Designing a minibinder against archaeal ribosomal protein L6

A lone phenylalanine is the only aromatic residue at this site on 50S ribosomal protein L6 from a Candidatus Woesearchaeota archaeon. It lies in a loop between a strand and a helix bearing both hydrophobic and charged side chains. All structures and outcomes here are computed by a model, and none is measured in an experiment.

Target: MEKKKLKLDREVKIPSGVDVVIDNYMLKFKGPKGEVIKDFTNPRLIITKKDNAISISSPMQKQTKRDKMFINTCVSIINGLILGVLNGYEAKMKICSGHFPMAVSIDNKIFVVKNFLGEKVPRKIGLFEGVNVKLDGEIVKLSGCDKEKVGLAASIIERLCKIKNRDLRVFQDGIWITQKAHEVKNG

Starting 90-residue binder: YIIEEVIREMEEFSKNKKEVKKFFRELLREFEGRNTWIYSFIQVILVGIEEDDDDDEEIIKILAKFLSMSSRENREEMIEIIEKLLKLLK

A model of the two together, with the target as the first chain:
Amino acid sequence: MEKKKLKLDREVKIPSGVDVVIDNYMLKFKGPKGEVIKDFTNPRLIITKKDNAISISSPMQKQTKRDKMFINTCVSIINGLILGVLNGYEAKMKICSGHFPMAVSIDNKIFVVKNFLGEKVPRKIGLFEGVNVKLDGEIVKLSGCDKEKVGLAASIIERLCKIKNRDLRVFQDGIWITQKAHEVKNG
Amino acid sequence: YIIEEVIREMEEFSKNKKEVKKFFRELLREFEGRNTWIYSFIQVILVGIEEDDDDDEEIIKILAKFLSMSSRENREEMIEIIEKLLKLLK
Repeated sequence: MEKKKLKLDREVKIPSGVDVVIDNYMLKFKGPKGEVIKDFTNPRLIITKKDNAISISSPMQKQTKRDKMFINTCVSIINGLILGVLNGYEAKMKICSGHFPMAVSIDNKIFVVKNFLGEKVPRKIGLFEGVNVKLDGEIVKLSGCDKEKVGLAASIIERLCKIKNRDLRVFQDGIWITQKAHEVKNG
Repeated sequence: YIIEEVIREMEEFSKNKKEVKKFFRELLREFEGRNTWIYSFIQVILVGIEEDDDDDEEIIKILAKFLSMSSRENREEMIEIIEKLLKLLK
């Protein structure tokens, strides 16, 4: 008896203004807000380009719920990247200092926090290619075409200044996410 | 699979704090100015080790995102780093 294949195949339509190039599992997205390259390597996925769409399917003869999850996740990420190169993603953080004014700077793709709670050794974290970080007074603005990358950058900055062995009700010092990564809407 | 196994070993790293800190501090100096992705990966590990272990779930989520979002080249190097550490701890 022939095994019945589940209909898990999905398509993502490529809107006008976005160009997608597929090289094996490497997808390059180009749009008005920039370009992003993402590695979708997964032996349980087939990703191909048809005219104005990206086709995502499973090479397996017997497909599982996990294969459905892989396809759906891939579709979600691709849709997010398309929106990212069209409109861009933005996140915002706030620099909160109490007793010890912290000095925040960016030096050659390194995010630097000096004088955090009076500490003499600066706290440092690397910034990612494709994520633009701007300091605007006490506001940290993050932007990019990849929502997850913008979100990750914000998360590591927030964690960089984690307070340990202090009463957090009294010490609110840190760099905190005030707006999570979201699509920038211009209309 | 190997990435998930590496993440699960992070809790074991906190139990050998002195040796793991020394290893990663030396690596941190090596990658400063070379590769900001790997530099940040190492720094997240170091911050997690220097805190009490009770916050491991959040750190594991961040490191999982690091590994899943990495280029193939960066992912391979991060896995090599962790594998070298595991050999030294045996």

The binder meets the site mainly through helices 3 and 4. Substitutions are always in the binder, and residues numbered above 100 are always the target's. Each mutant is built on and compared with the baseline, the best design so far.

1. Does Q43A+V47I+E51L+I59L raise predicted binding? It doesn't; binding is flat and the baseline stays. In helix 3, A43 gives up a hydrogen bond to the K124 backbone and L51 a salt bridge with R159, while I47 reaches L160. L59 still lies against R159. New hydrophobic contact may offset the polar losses.

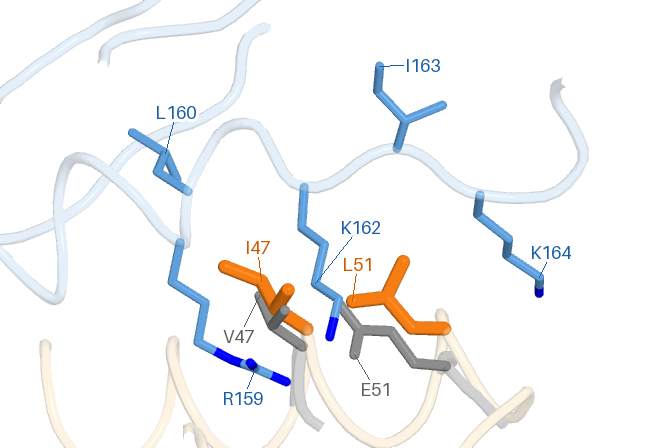
E51L and V47I beside target R159, L160, K162 and K164, with old side chains gray, new ones orange and target residues blue. Here and below, any dashes link polar atoms that lie close in one sampled model; some don't hold up in repeat predictions, and the text doesn't count them.

2. Could R75N weaken the interaction? Yes, it likely weakens it greatly, and the mutant is dropped. The model can no longer place the binder reliably. R75, in helix 5, has no persistent contact with the target, so contacts do not explain this.

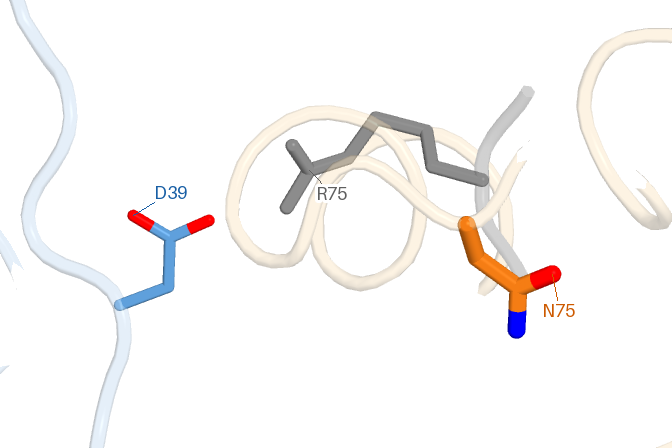
R75N, overlaid on the earlier design's pose, near target D39.

3. Suppose the budget covers only mutants that improve binding. Does S40N+S68R qualify? It qualifies; predicted binding goes up, making this the baseline. N40 keeps serine's hydrogen bond to the G126 backbone and extends to I156. Position 68 in helix 4, previously unengaged, now forms a salt bridge with E148. Either substitution could be responsible.

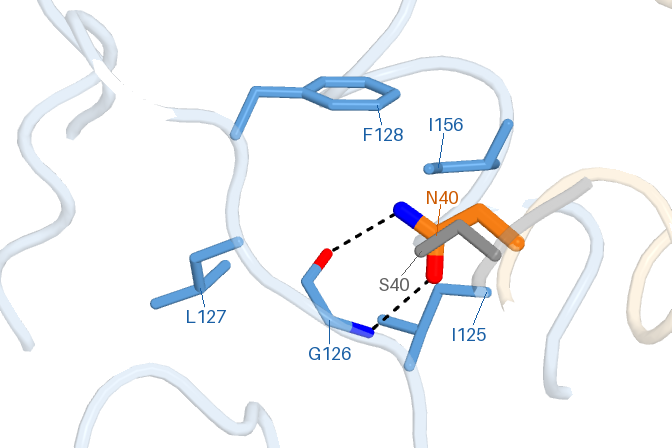
S40N with target I125, G126, F128 and I156.

4. If E32D+Y39Q were made, would it lose grip? Yes, its predicted grip loosens drastically, leaving no dependable pose, so the baseline stands. Loop residue E32 pairs with K124, and Y39 rests on I125. Aspartate may fall short of the lysine, and glutamine may cover the strand less well than a ring.

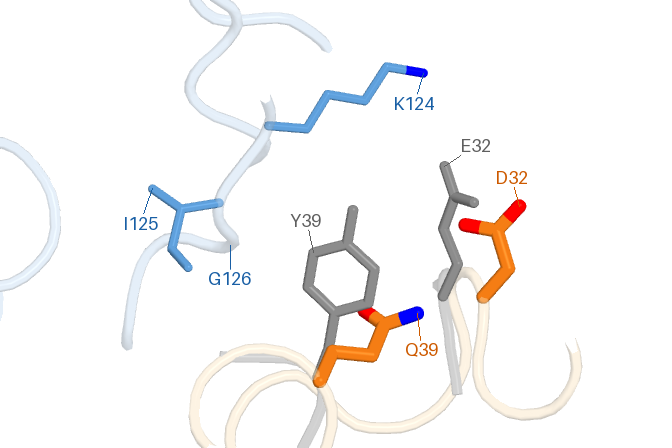
Y39Q and E32D with target K124, I125 and G126.

5. Does E58Y raise binding? It doesn't; predicted binding is level and the baseline is kept. Tyrosine in helix 4 trades a salt bridge with R159 for packing against it, while I62 loses touch with that arginine. This salt bridge appears replaceable.

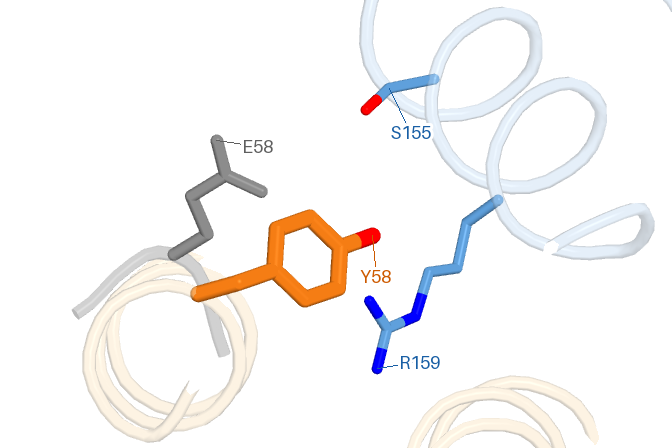
E58Y near target S155 and R159, with the old binder overlaid on the new pose.

6. Could L86A weaken the interaction? Unlikely; it is predicted to strengthen it, and the mutant becomes the baseline. Neither side chain at this helix 5 position holds a contact with the target. Any benefit is presumably indirect, perhaps through the packing of the binder's own helices.

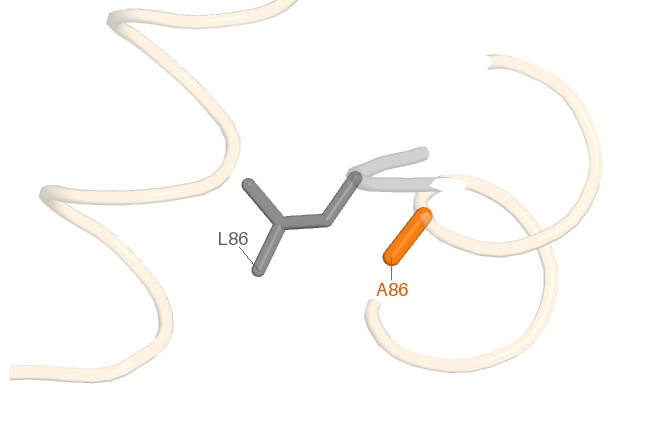
L86A, with no target residue close enough to draw.

7. Does T36W+E51F earn a place in the budget? It doesn't; predicted binding goes down, and it is set aside. W36 shifts from L127 and F128 toward I110 and I125, and N40 loses packing on G126 and F128. F51 forfeits a salt bridge with R123 and a hydrogen bond to the K164 backbone. Bulk at either end of helix 3 may disturb its fit.

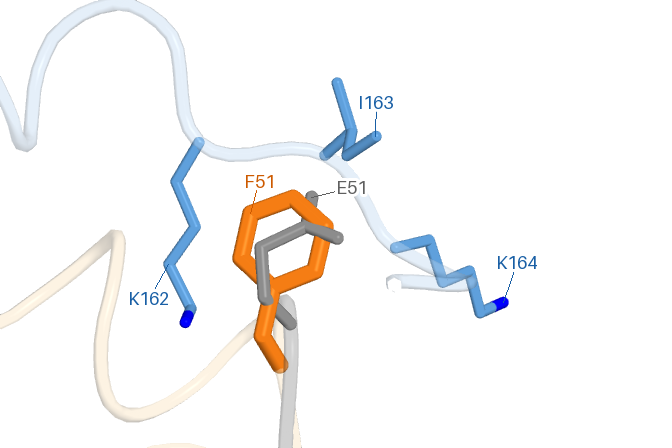
E51F with target K162, I163 and K164, the old binder overlaid on the new pose.

8. Would T36A+V47Y+K61R+F66I lose grip? No, its predicted grip tightens, and it takes over as baseline. A36 still fits against G126 and F128, while Y47 lies on R159 and L160, which valine only grazes. I66 leaves F128 but keeps L152 and I156, and position 61 stays out of contact. Binder D55 gains a salt bridge with R159. Filling the space at 47 plausibly helps, though no substitution is isolated.

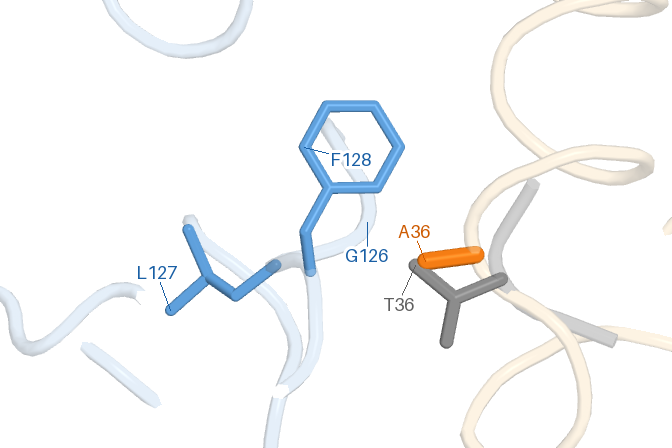
T36A with target G126, L127 and F128.

9. Does E32N+E58Q raise binding? It doesn't; the prediction hardly moves, nor does the baseline. N32 keeps I110 but loses the K124 salt bridge. Q58 exchanges salt bridges with R159 and K162 for a hydrogen bond to K162, and removes a like charge near E158. Relieved repulsion may balance lost attraction.

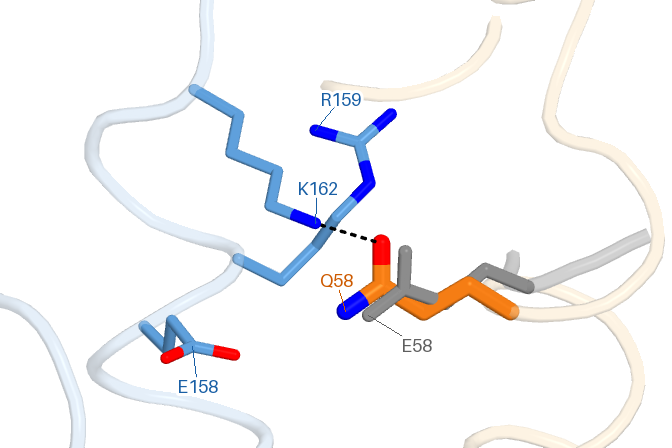
E58Q with target E158, R159 and K162.

10. Could A36F+Y47F+E58W+K65V weaken the interaction? Yes, severely: the model finds no convincing pose, and the mutant is discarded. F36 may crowd G126 and F128, echoing the earlier tryptophan. But Y47 also loses its hydroxyl, E58 its salt bridges and K65 its long chain beside L152, so the cause is unresolved.

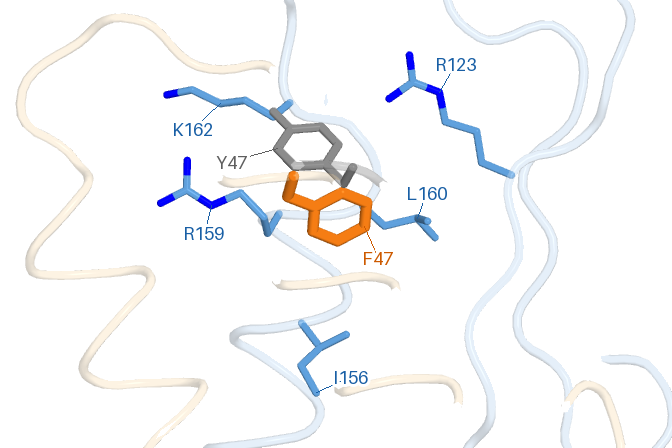
Y47F with target R123, I156, R159, L160 and K162.

11. Is R34K+E51N worth the budget? It is; predicted binding rises, giving a new baseline. Loop position 34 remains out of contact, and N51 only brushes R123, K162, K164 and N165. The gain may lie with neighbors: Y47 moves from R159 to R123 and hydrogen-bonds to the K124 backbone, while binder D56 pairs with R159.

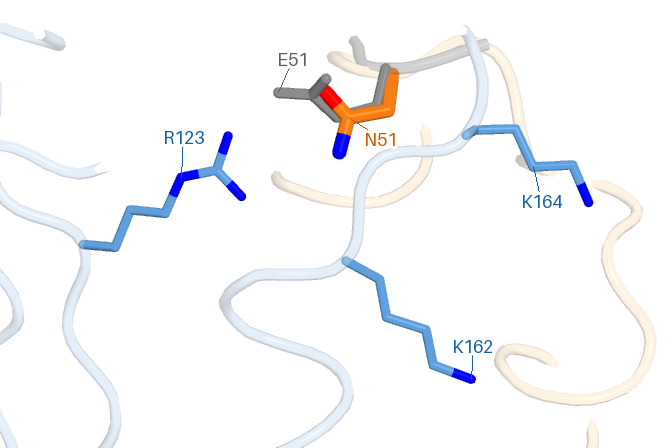
E51N with target R123, K162 and K164.

12. Would W37D lose grip? Yes, its predicted grip loosens sharply, so W37 stays. The tryptophan in helix 3 spans F128, K149 and L152, whereas aspartate scarcely reaches F128. I62 also loses S155 and R159. This single substitution suggests that the largely hydrophobic patch needs broad nonpolar cover.

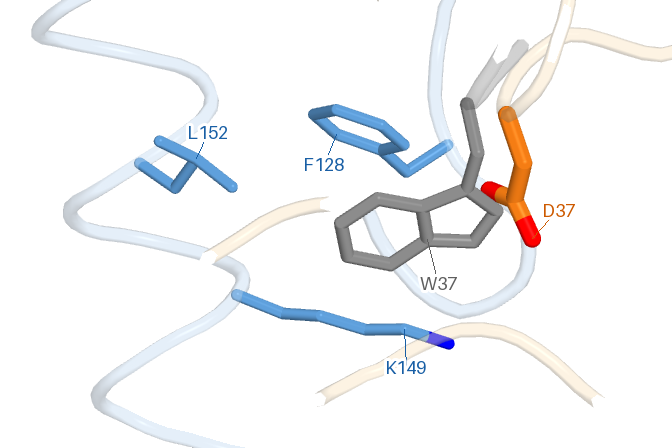
W37D with target F128, K149 and L152.

13. Does E32I+A36N+Y47D+N51Q raise binding? It doesn't; predicted binding falls steeply and the baseline holds. N36 gains hydrogen bonds to the K109 and L127 backbones, and Q51 meets K164. However, I32 loses the K124 salt bridge, D47 gives up packing on R123 and L160, and both 43 and 47 lose their bonds to the K124 backbone. Since N32 is tolerated earlier, the missing ring is a likelier cause than the missing salt bridge.

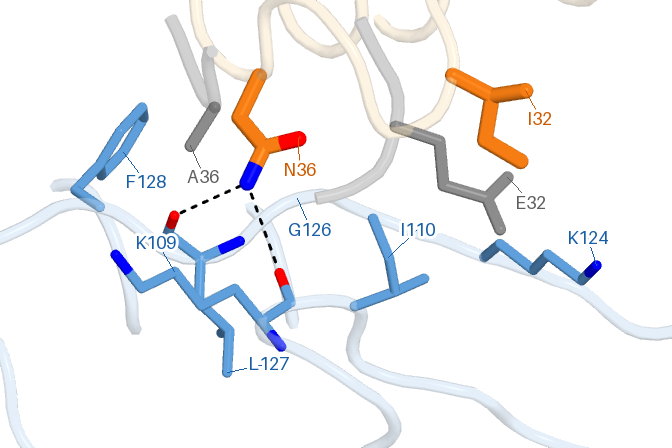
A36N and E32I with target K109, I110, K124, G126, L127 and F128.

14. Could I59T+K65E weaken the interaction? Unlikely; predicted binding stays similar, and the baseline is unchanged. T59 nearly withdraws from R159, and E65 lies on L152 as lysine does, suggesting that the carbon chain supplies this contact. E58 loses both salt bridges, again with little apparent cost.

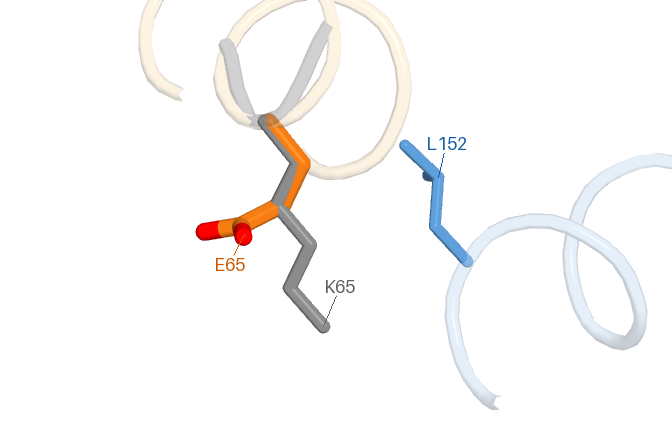
K65E beside target L152.

15. Does D56P+M69L qualify for the budget? It doesn't; predicted binding drops a long way, and it is passed over. L69 keeps methionine's partners, E148, K149 and L152. P56 removes a salt bridge with R159 and may constrain the loop before helix 4. Q43 also loses its bond to the K124 backbone.

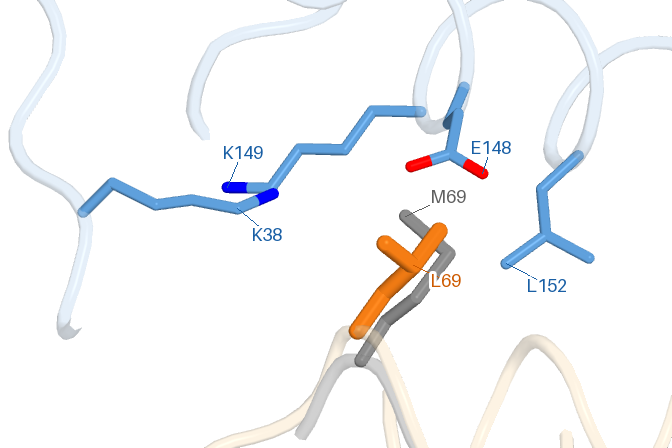
M69L with target K38, E148, K149 and L152.

16. Would I7V+I45L+D56R+M69L lose grip? Yes, its predicted grip loosens, leaving the baseline in place. Positions 7 and 45 stay off the target. R56 cannot pair with R159, L69 loses K149, and Y47 loses R123 and its bond to K124. Both this mutant and the previous one replace D56 and M69, so those effects cannot be separated.

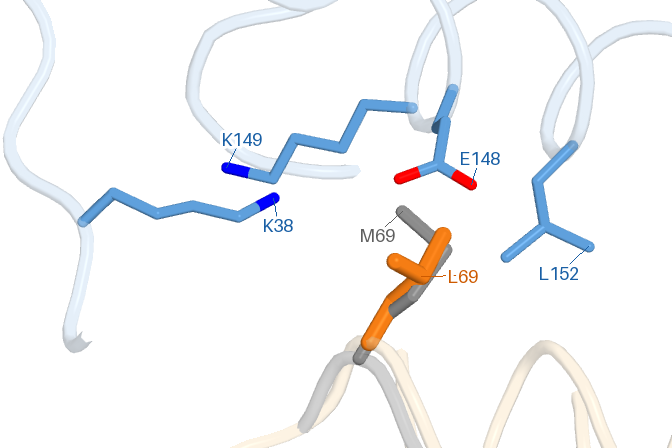
M69L in this mutant, with target K38, E148, K149 and L152.

17. Does W37D+E58K raise binding? It doesn't; predicted binding is far lower, and neither substitution is kept. D37 again uncovers K149 and L152, while K58 loses the salt bridges with R159 and K162. Charge repulsion is plausible, but W37D alone already causes a large predicted loss.

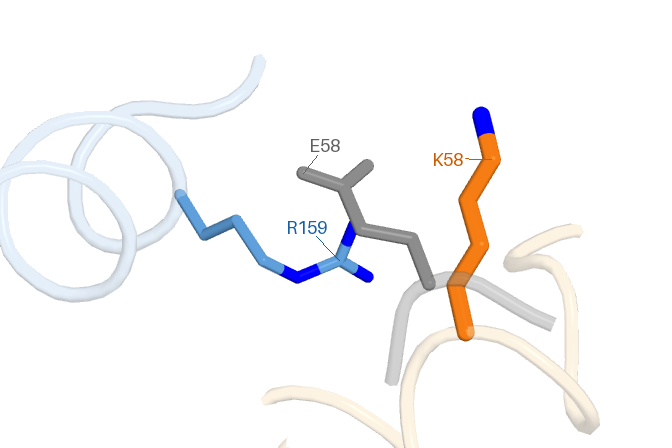
E58K near target R159, with the old binder overlaid on the new pose.

18. Could N40Q+E58R weaken the interaction? Yes, it likely weakens it greatly; no reliable pose emerges, and the baseline remains. Glutamine may be too long to bond to the G126 backbone as serine and asparagine do. R58 would also bring positive charge toward R159 and K162. Either could account for the result.

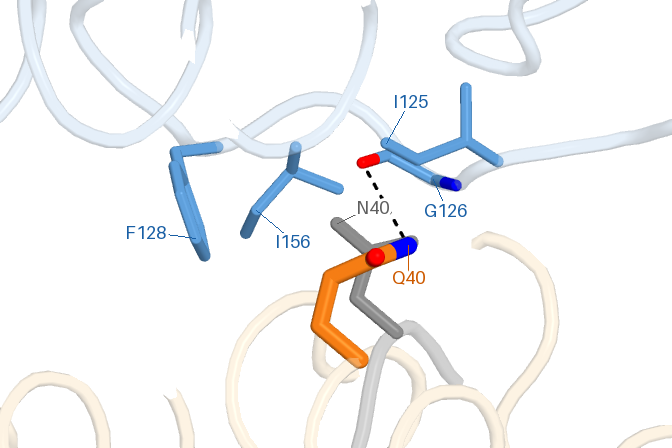
N40Q with target I125, G126, F128 and I156.

The best design is mutant 11, which carries R34K+T36A+S40N+V47Y+E51N+K61R+F66I+S68R+L86A. It is predicted to bind far better than the start, with a confidently modelled interface.

Final binder: YIIEEVIREMEEFSKNKKEVKKFFRELLREFEGKNAWIYNFIQVILYGIENDDDDDEEIIRILAKILRMSSRENREEMIEIIEKLAKLLK

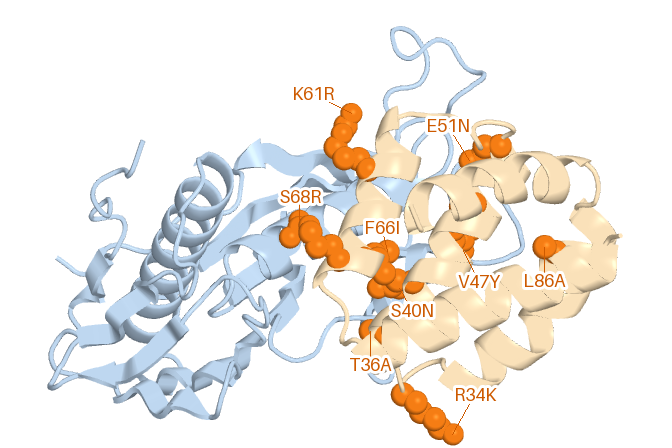
The whole final complex, with the target pale blue, the binder pale orange and side chains that differ from the start as orange spheres.

The predictions favor hydrophobic cover for the target's F128, L152 and I156. The clearest evidence is for W37, with I62, I66 and M69 extending that cover along the target helix. By the strand, they favor a small residue at 36, tyrosine at 39, and N40, Q43 and Y47 hydrogen-bonding to the backbone at G126 and K124, with Y47 also covering L160. Around the edge, they favor acidic D53 and D56 near R159, and R68 opposite E148. Most of these preferences are inferred from combined substitutions.

The salt bridges of E32 and E58 appear dispensable. The predictions argue against aspartate at 37 and, unexplained by contacts, asparagine at 75. More tentatively, they argue against bulk at 36, glutamine at 40, aspartate at 47 and positive charge facing R159.